# Edits to a minibinder against a Deinococcus AbiEi family antitoxin

The target was a type IV toxin-antitoxin system AbiEi family antitoxin domain-containing protein from Deinococcus.

Target sequence, possibly one domain of the protein: MPRHEEQFQTMRVLGAGLRAPVRTALEVAGRLGIDDKAARARLRTLIARGDVERLPNGTYRLTAQGAERLRVQDRRLKKRRGHAPLGRAV

Starting binder, 89 residues: MSKEQKELLELFIELINIGASSRKRAAKVTKKINDFVEKYGPNTEEFNERYLAFFVLFDKHSNKSSGPFSDKQKKELIKAAKLIVEALN

Here is the predicted structure of the unmutated complex.
Amino acid sequence: MPRHEEQFQTMRVLGAGLRAPVRTALEVAGRLGIDDKAARARLRTLIARGDVERLPNGTYRLTAQGAERLRVQDRRLKKRRGHAPLGRAV
Amino acid sequence: MSKEQKELLELFIELINIGASSRKRAAKVTKKINDFVEKYGPNTEEFNERYLAFFVLFDKHSNKSSGPFSDKQKKELIKAAKLIVEALN
Repeated sequence: MPRHEEQFQTMRVLGAGLRAPVRTALEVAGRLGIDDKAARARLRTLIARGDVERLPNGTYRLTAQGAERLRVQDRRLKKRRGHAPLGRAV
Repeated sequence: MSKEQKELLELFIELINIGASSRKRAAKVTKKINDFVEKYGPNTEEFNERYLAFFVLFDKHSNKSSGPFSDKQKKELIKAAKLIVEALN
């Protein structure tokens, strides 16, 4: 999987939320099907970019920037898959 | 205990017994737990808080250990897991 898509896949795990706004690295690893060290490495990259923050109790969440960037990327992916924008509606 | 409660508790016990011995195995079992809870878990504040508390506690113990958890650590985690299972409907 390309690095760009791996980053957004990780952000989606945090954005989808399993009924909570935050997750531990092990939960992220479980959702992604990767080991814990790989999940932590992806989270560190996203933290360095300002898309994810780590809380004092060792949990992670999207920042406002990360949430917005994820929304923009998901809109772009819908266009690539041939989803036309809604026509002009009144 | 219901069949779903038994199944979930067994997954948590499997994870607890791995401890910090294998991050790869722990992630695999956590995937099974995540998938189970996504399908069967209630969307209540009580369940969600107990679920998160378990993983926060697990992470805390994993950062202090490089192998199996001590008996004391396992007992704490089993207690936390039972609280999750009790909240499963």

All structures and outcomes reported here were computed, not measured.

1. The mutant changed E to Q at position 38, G to D at 41 and N to Y at 48. Its predicted affinity came out behind that of the starting design, which remained the incumbent. Binder Q38 lost the salt bridge to target R31, while D41 traded a backbone hydrogen bond to target R19 for a salt bridge. Binder Y48 lay against target R19 and A20, but positions 48 and 34 both lost hydrogen bonds to the target backbone. These losses may have outweighed the new charge pair.

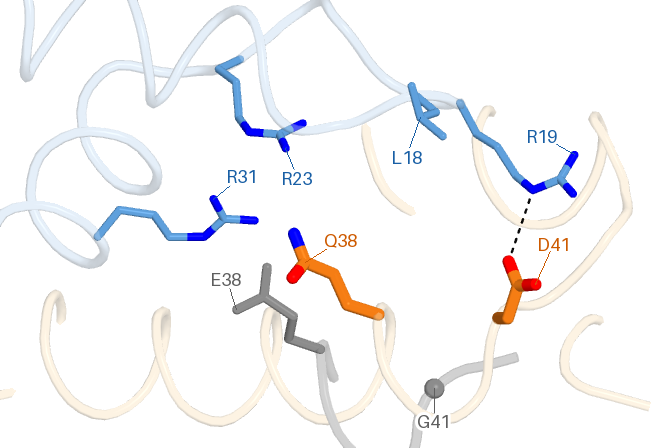
E to Q at position 38 and G to D at 41, with old side chains gray, new ones orange and target L18, R19, R23 and R31 blue. Each close-up shows one of several predicted models, with close polar atoms joined by dashes; the description keeps to bonds found in a majority of the models.

2. Changing N to L at position 34, in helix 2, appeared to leave predicted affinity higher. The asparagine had hydrogen-bonded to the backbone of target E27 and rested on R31, whereas leucine packed against both. Covering the nonpolar stems of these charged residues was plausibly worth more than the hydrogen bond. The edit was carried forward.

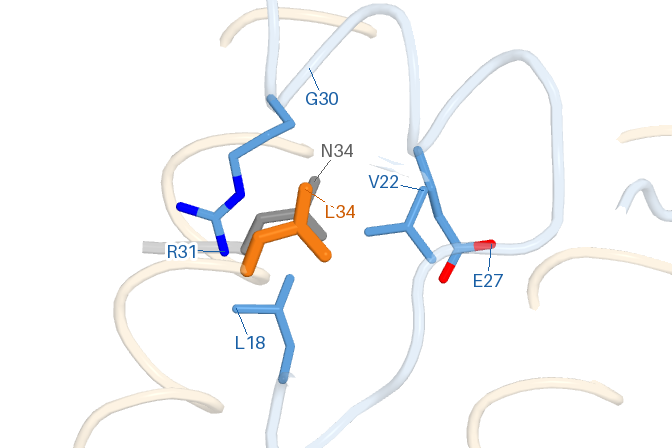
N to L at position 34, near target E27, G30 and R31.

3. The mutant combined A to E at position 26, K to M at 31 and L to V at 52. Its modelled affinity trailed the incumbent's by a wide margin. Previously, binder K31 had rested on target G30, while A26 and L52 only grazed target L26 and T59, respectively. The mutant could not be placed reliably, so its contacts offered no explanation.

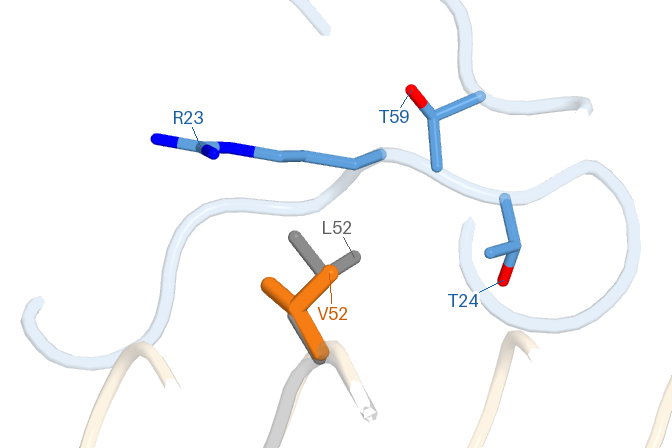
L to V at position 52, overlaid on the earlier design's pose, with target R23, T24 and T59.

4. According to the prediction, L to Q at position 52 made the binder better at holding the target. In helix 3, leucine had brushed target T59, and glutamine made similarly faint contact with A20, V22 and T59. A polar residue may suit this loosely packed site, although the contacts did not clearly explain the gain. The mutant became the incumbent.

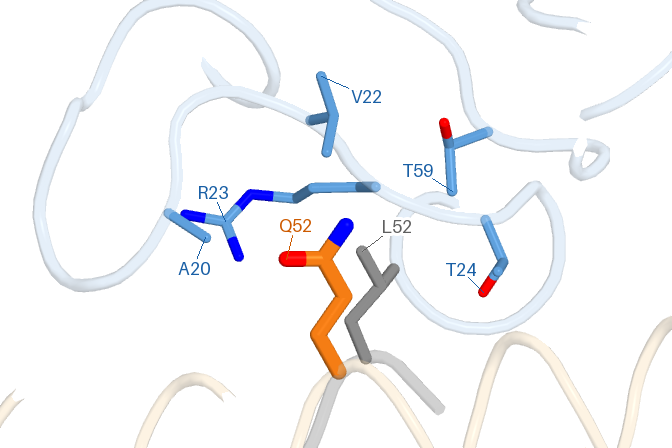
L to Q at position 52, near target A20, V22, R23 and T59.

5. The edits were A to F at positions 26 and 27 and F to N at 55. Their computed effect was strongly unfavorable for binding, and no dependable complex emerged. Both alanines had been just within reach of the target, and binder F55 had covered target L26 and E27. Crowding by the new rings, loss of the old ring, or both could have been responsible.

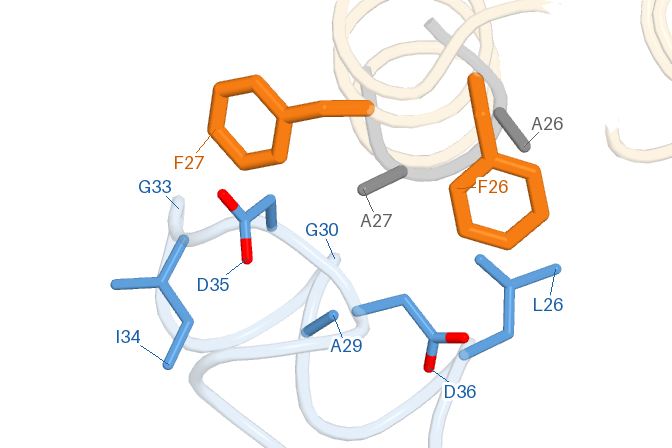
A to F at positions 26 and 27, overlaid on the earlier design's pose, with target L26, A29, G30, I34 and D35.

6. The mutant with K to R at position 31 behaved in the model much like the incumbent and was not retained. Arginine kept the contact with target G30 and added a hydrogen bond to the backbone of target R31. It also brought like charges together, which may have cancelled the benefit.

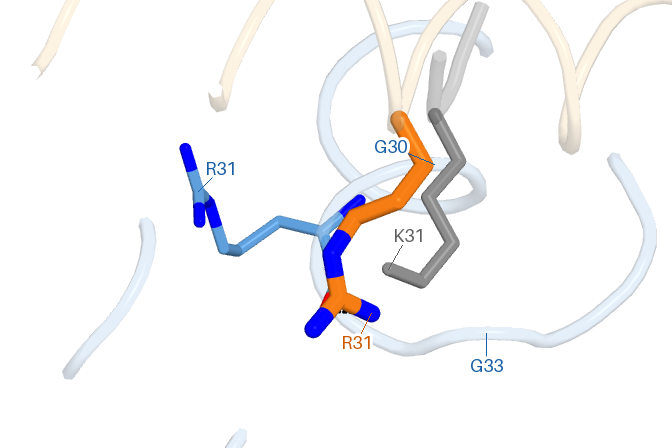
K to R at position 31, beside target G30, R31 and G33.

7. With L to W at position 15, predicted affinity came out far behind the incumbent's. This helix 1 leucine had packed against target L26, and the mutant had no trustworthy binding geometry. The much larger indole probably did not fit the available space.

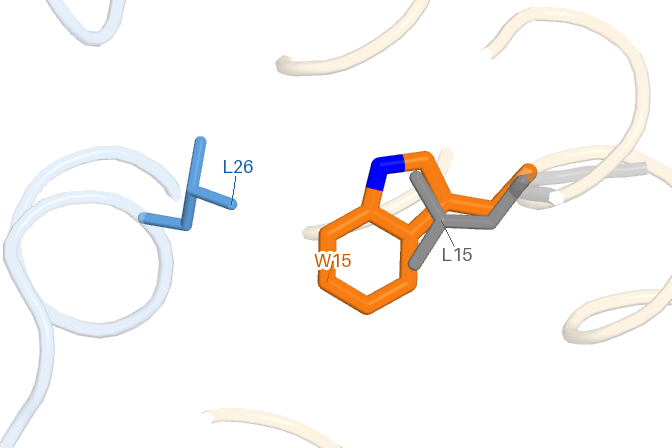
L to W at position 15, with target L26.

8. Changing F to M at position 55, in helix 3, seemed to leave modelled affinity where it was, and the incumbent stood. Methionine retained contact with target E27 but lost L26. Possibly in compensation, binder A26 met target L26, while binder T30 packed against target E27 and binder Y51 hydrogen-bonded to it.

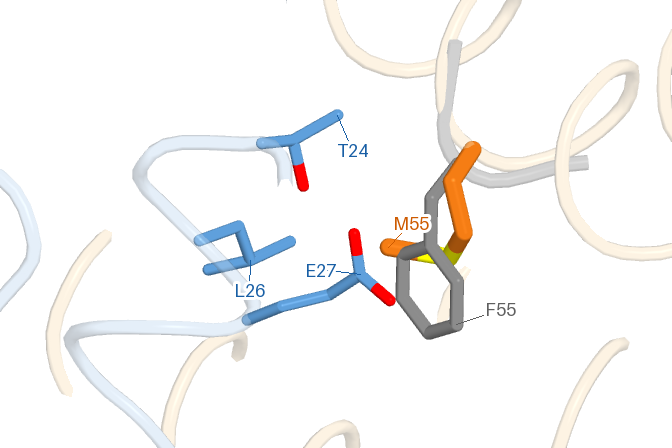
F to M at position 55, near target T24, L26 and E27.

9. The predicted affinity conferred by F to T at position 55 trailed that of the incumbent. Threonine lost target L26 and kept E27, with the same gains elsewhere as methionine. The contacts therefore did not distinguish the two, although a short, polar side chain may fill this space less well.

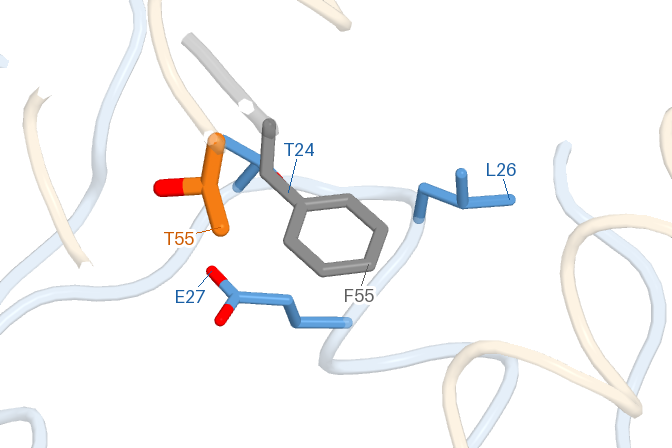
F to T at position 55, near target T24, L26 and E27.

10. In the prediction, F to L at position 55 made the binder much worse at holding the target. Leucine also kept target E27 and lost L26, but without the compensating contacts seen for methionine and threonine. Binder R23 reached target K37, and binder D59 approached the like-charged target D36. Hydrophobicity alone was apparently insufficient here.

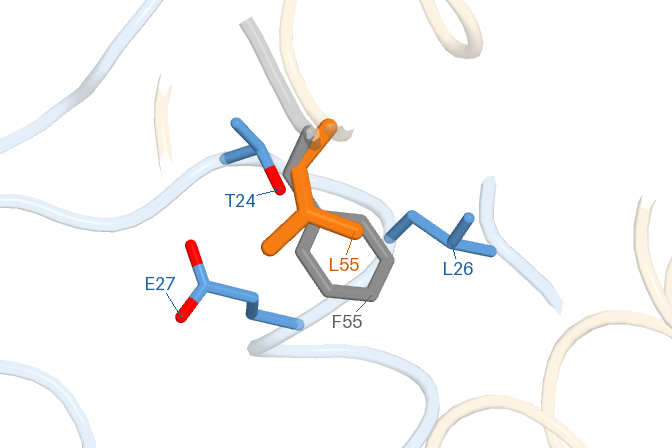
F to L at position 55, near target T24, L26 and E27.

11. The edits were R to V at position 23, E to R at 38 and D to E at 59. Their predicted effect was strongly unfavorable for binding. Binder V23 still touched target D36 but could not form the salt bridge, and binder R38 faced target R31 with a like charge instead of an opposite one. Binder E59 preserved the bridge to target R40. The broken charge pairs were a likely cause, though no edit was isolated.

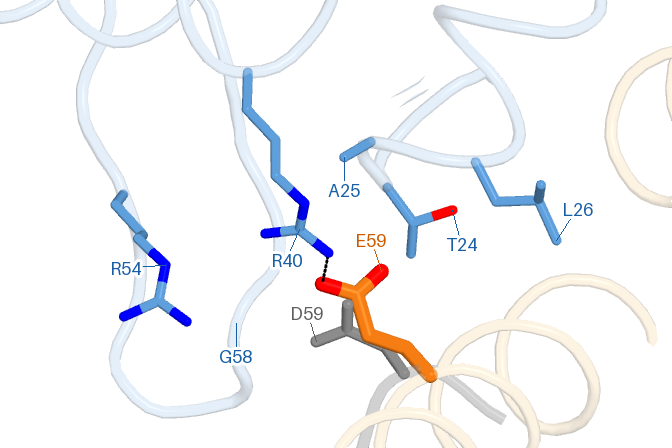
D to E at position 59, near target T24, A25, L26 and R40.

12. The mutant with L to D at position 34 was modelled as roughly equivalent to the incumbent, so leucine stayed. Aspartate gave up packing against target E27 and G30 but formed salt bridges with target R23 and R31. Charge pairing seemingly substituted for nonpolar contact.

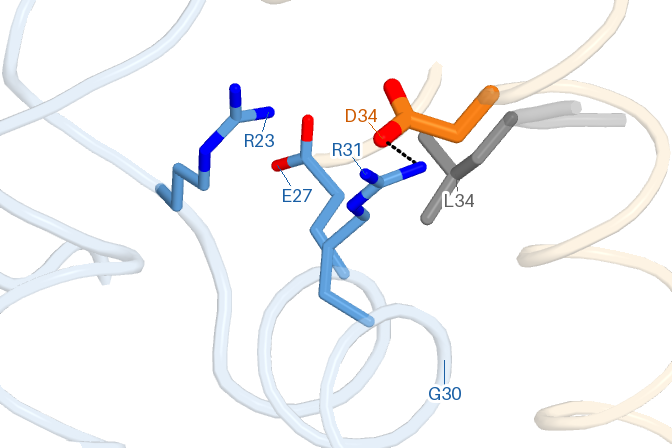
L to D at position 34, among target R23, E27, G30 and R31.

13. The mutant combined K to R at position 31, E to Q at 38 and S to L at 62. Its computed affinity came out ahead of the incumbent's, and all three edits were kept. Binder R31 again bonded to the backbone of target R31, Q38 gave up its salt bridge to that residue, and L62 lightly touched target D36, where serine had made no steady contact. The arginine had been neutral alone, suggesting a role for the other edits or the combination, but the contacts did not explain the gain.

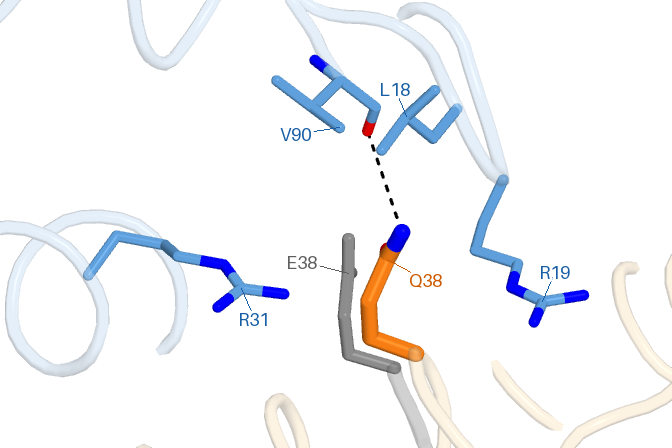
E to Q at position 38, with target L18, R19, R31 and V90.

14. Repeated on the new incumbent, F to M at position 55 appeared to leave predicted affinity about unchanged and was not adopted. Contact with target L26 was again lost, while binder T30 and Y51 engaged target E27, consistent with the compensation proposed for mutant 8.

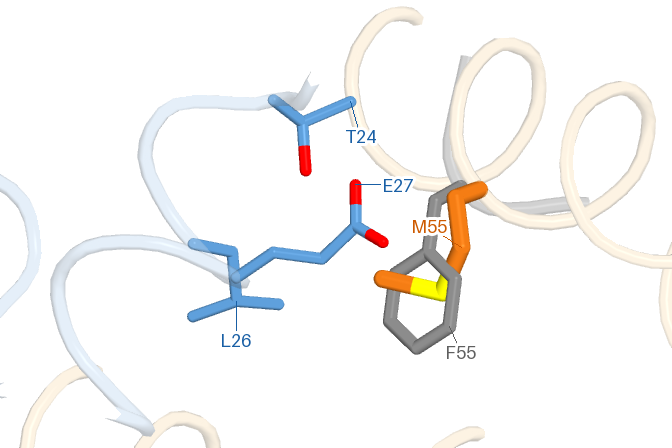
F to M at position 55, beside target T24, L26 and E27.

15. The expected affinity conferred by R to K at position 23, L to F at 34 and F to V at 55 fell far short of the incumbent's. The replaced residues had supplied a salt bridge to target D36 and packing against target L26, E27 and R31. No credible bound arrangement was found, and the loss could not be assigned to one edit.

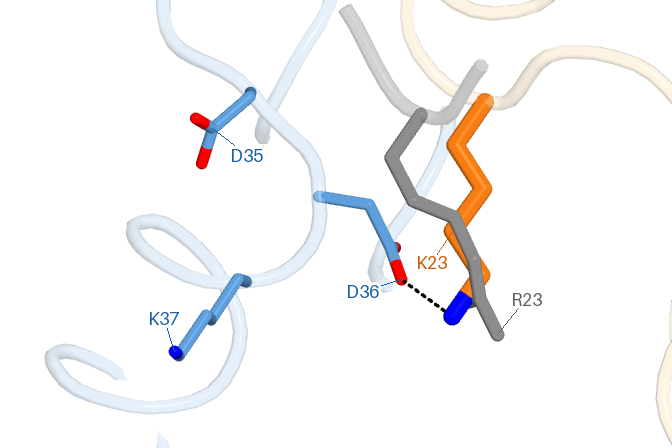
R to K at position 23, with target D35, D36 and K37.

16. Together, K to E at position 39, N to D at 48 and F to M at 58 were predicted to make the binder better at holding the target, and all were carried forward. Binder D48 exchanged a hydrogen bond to the backbone of target R19 for a salt bridge with target R23. Binder M58 kept the contact with target L26, and E39, previously a lysine without steady contact, grazed target R19. Binder Q52 also settled against target R23 and T59, and binder L15 against target L26. Added negative charge plausibly suited this arginine-rich patch, although the edits were not tested separately.

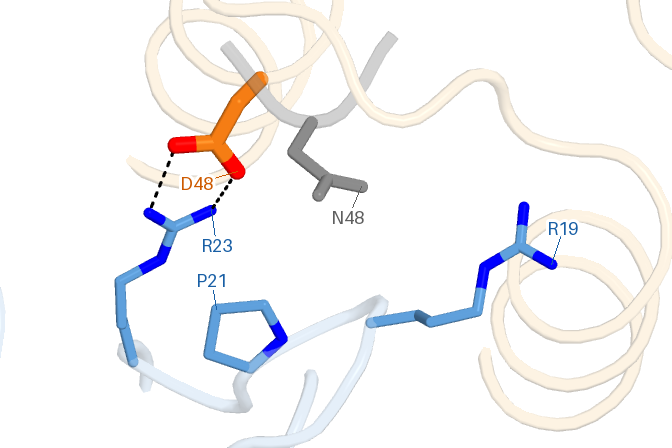
N to D at position 48, near target R19, P21 and R23.

17. For D to N at position 59, the computed effect on binding was neutral, and aspartate stayed. Asparagine lost the salt bridge to target R40, kept the hydrogen bond to the backbone of target L26 and added one to target T24. Hydrogen bonding may thus have made up for the missing charge.

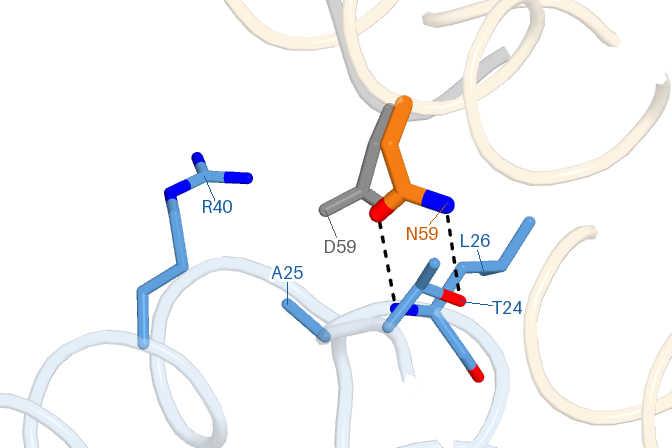
D to N at position 59, near target T24, A25, L26 and R40.

18. The mutant with A to M at position 27, D to W at 48 and F to Y at 55 behaved in the model as a weaker binder than the incumbent. Binder M27 extended its contact from target A29 to G33 and I34, while Y55 kept target L26 and E27 but lost T24. Binder W48 lay against target R19 and A20, forfeiting the salt bridge to target R23, which may have contributed to the decline.

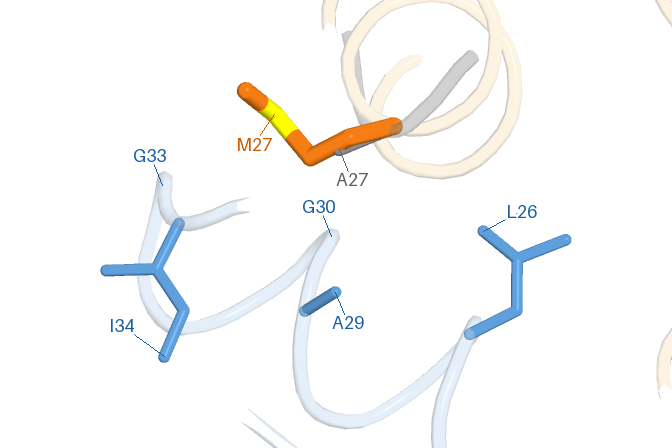
A to M at position 27, near target A29, G33 and I34.

The best design overall was mutant 16, whose predicted binding was far better than the starting design's and whose interface was modelled with confidence. It carried R31, L34, Q38, E39, D48, Q52, M58 and L62 in place of the original residues.

Final sequence: MSKEQKELLELFIELINIGASSRKRAAKVTRKILDFVQEYGPNTEEFDERYQAFFVLMDKHLNKSSGPFSDKQKKELIKAAKLIVEALN

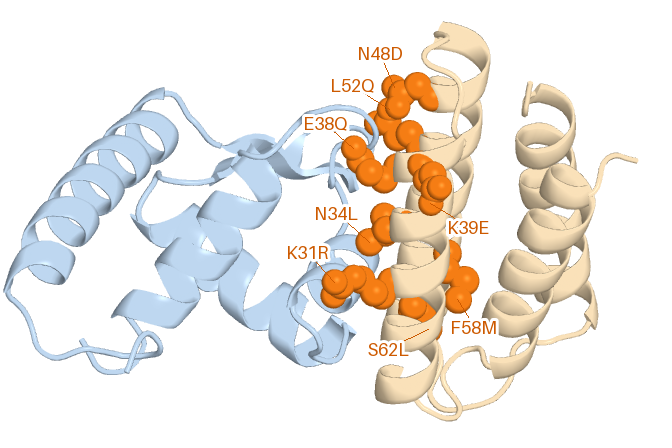
The final complex, with the target pale blue, the binder pale orange and side chains that differ from the start as orange spheres.

The predictions favored a largely nonpolar surface around target L26, supplied by binder L15, T30, F55, M58 and L62. Position 55 was selective: methionine matched phenylalanine, threonine was worse and leucine much worse. Position 34 accepted either leucine for packing along target E27, G30 and R31, or aspartate for pairing with the nearby arginines.

Around this core, the favored design paired opposite charges: binder R23 with target D36, binder D35 with target R31, binder D48 with target R23 and binder D59 with target R40. Asparagine served about as well at 59, and glutamine was preferred to leucine at 52. The predictions argued against tryptophan at 15 and, less certainly because the edits came in groups, against large residues at 26 and 27, aromatic residues at 48, arginine at 38 and replacement of binder R23.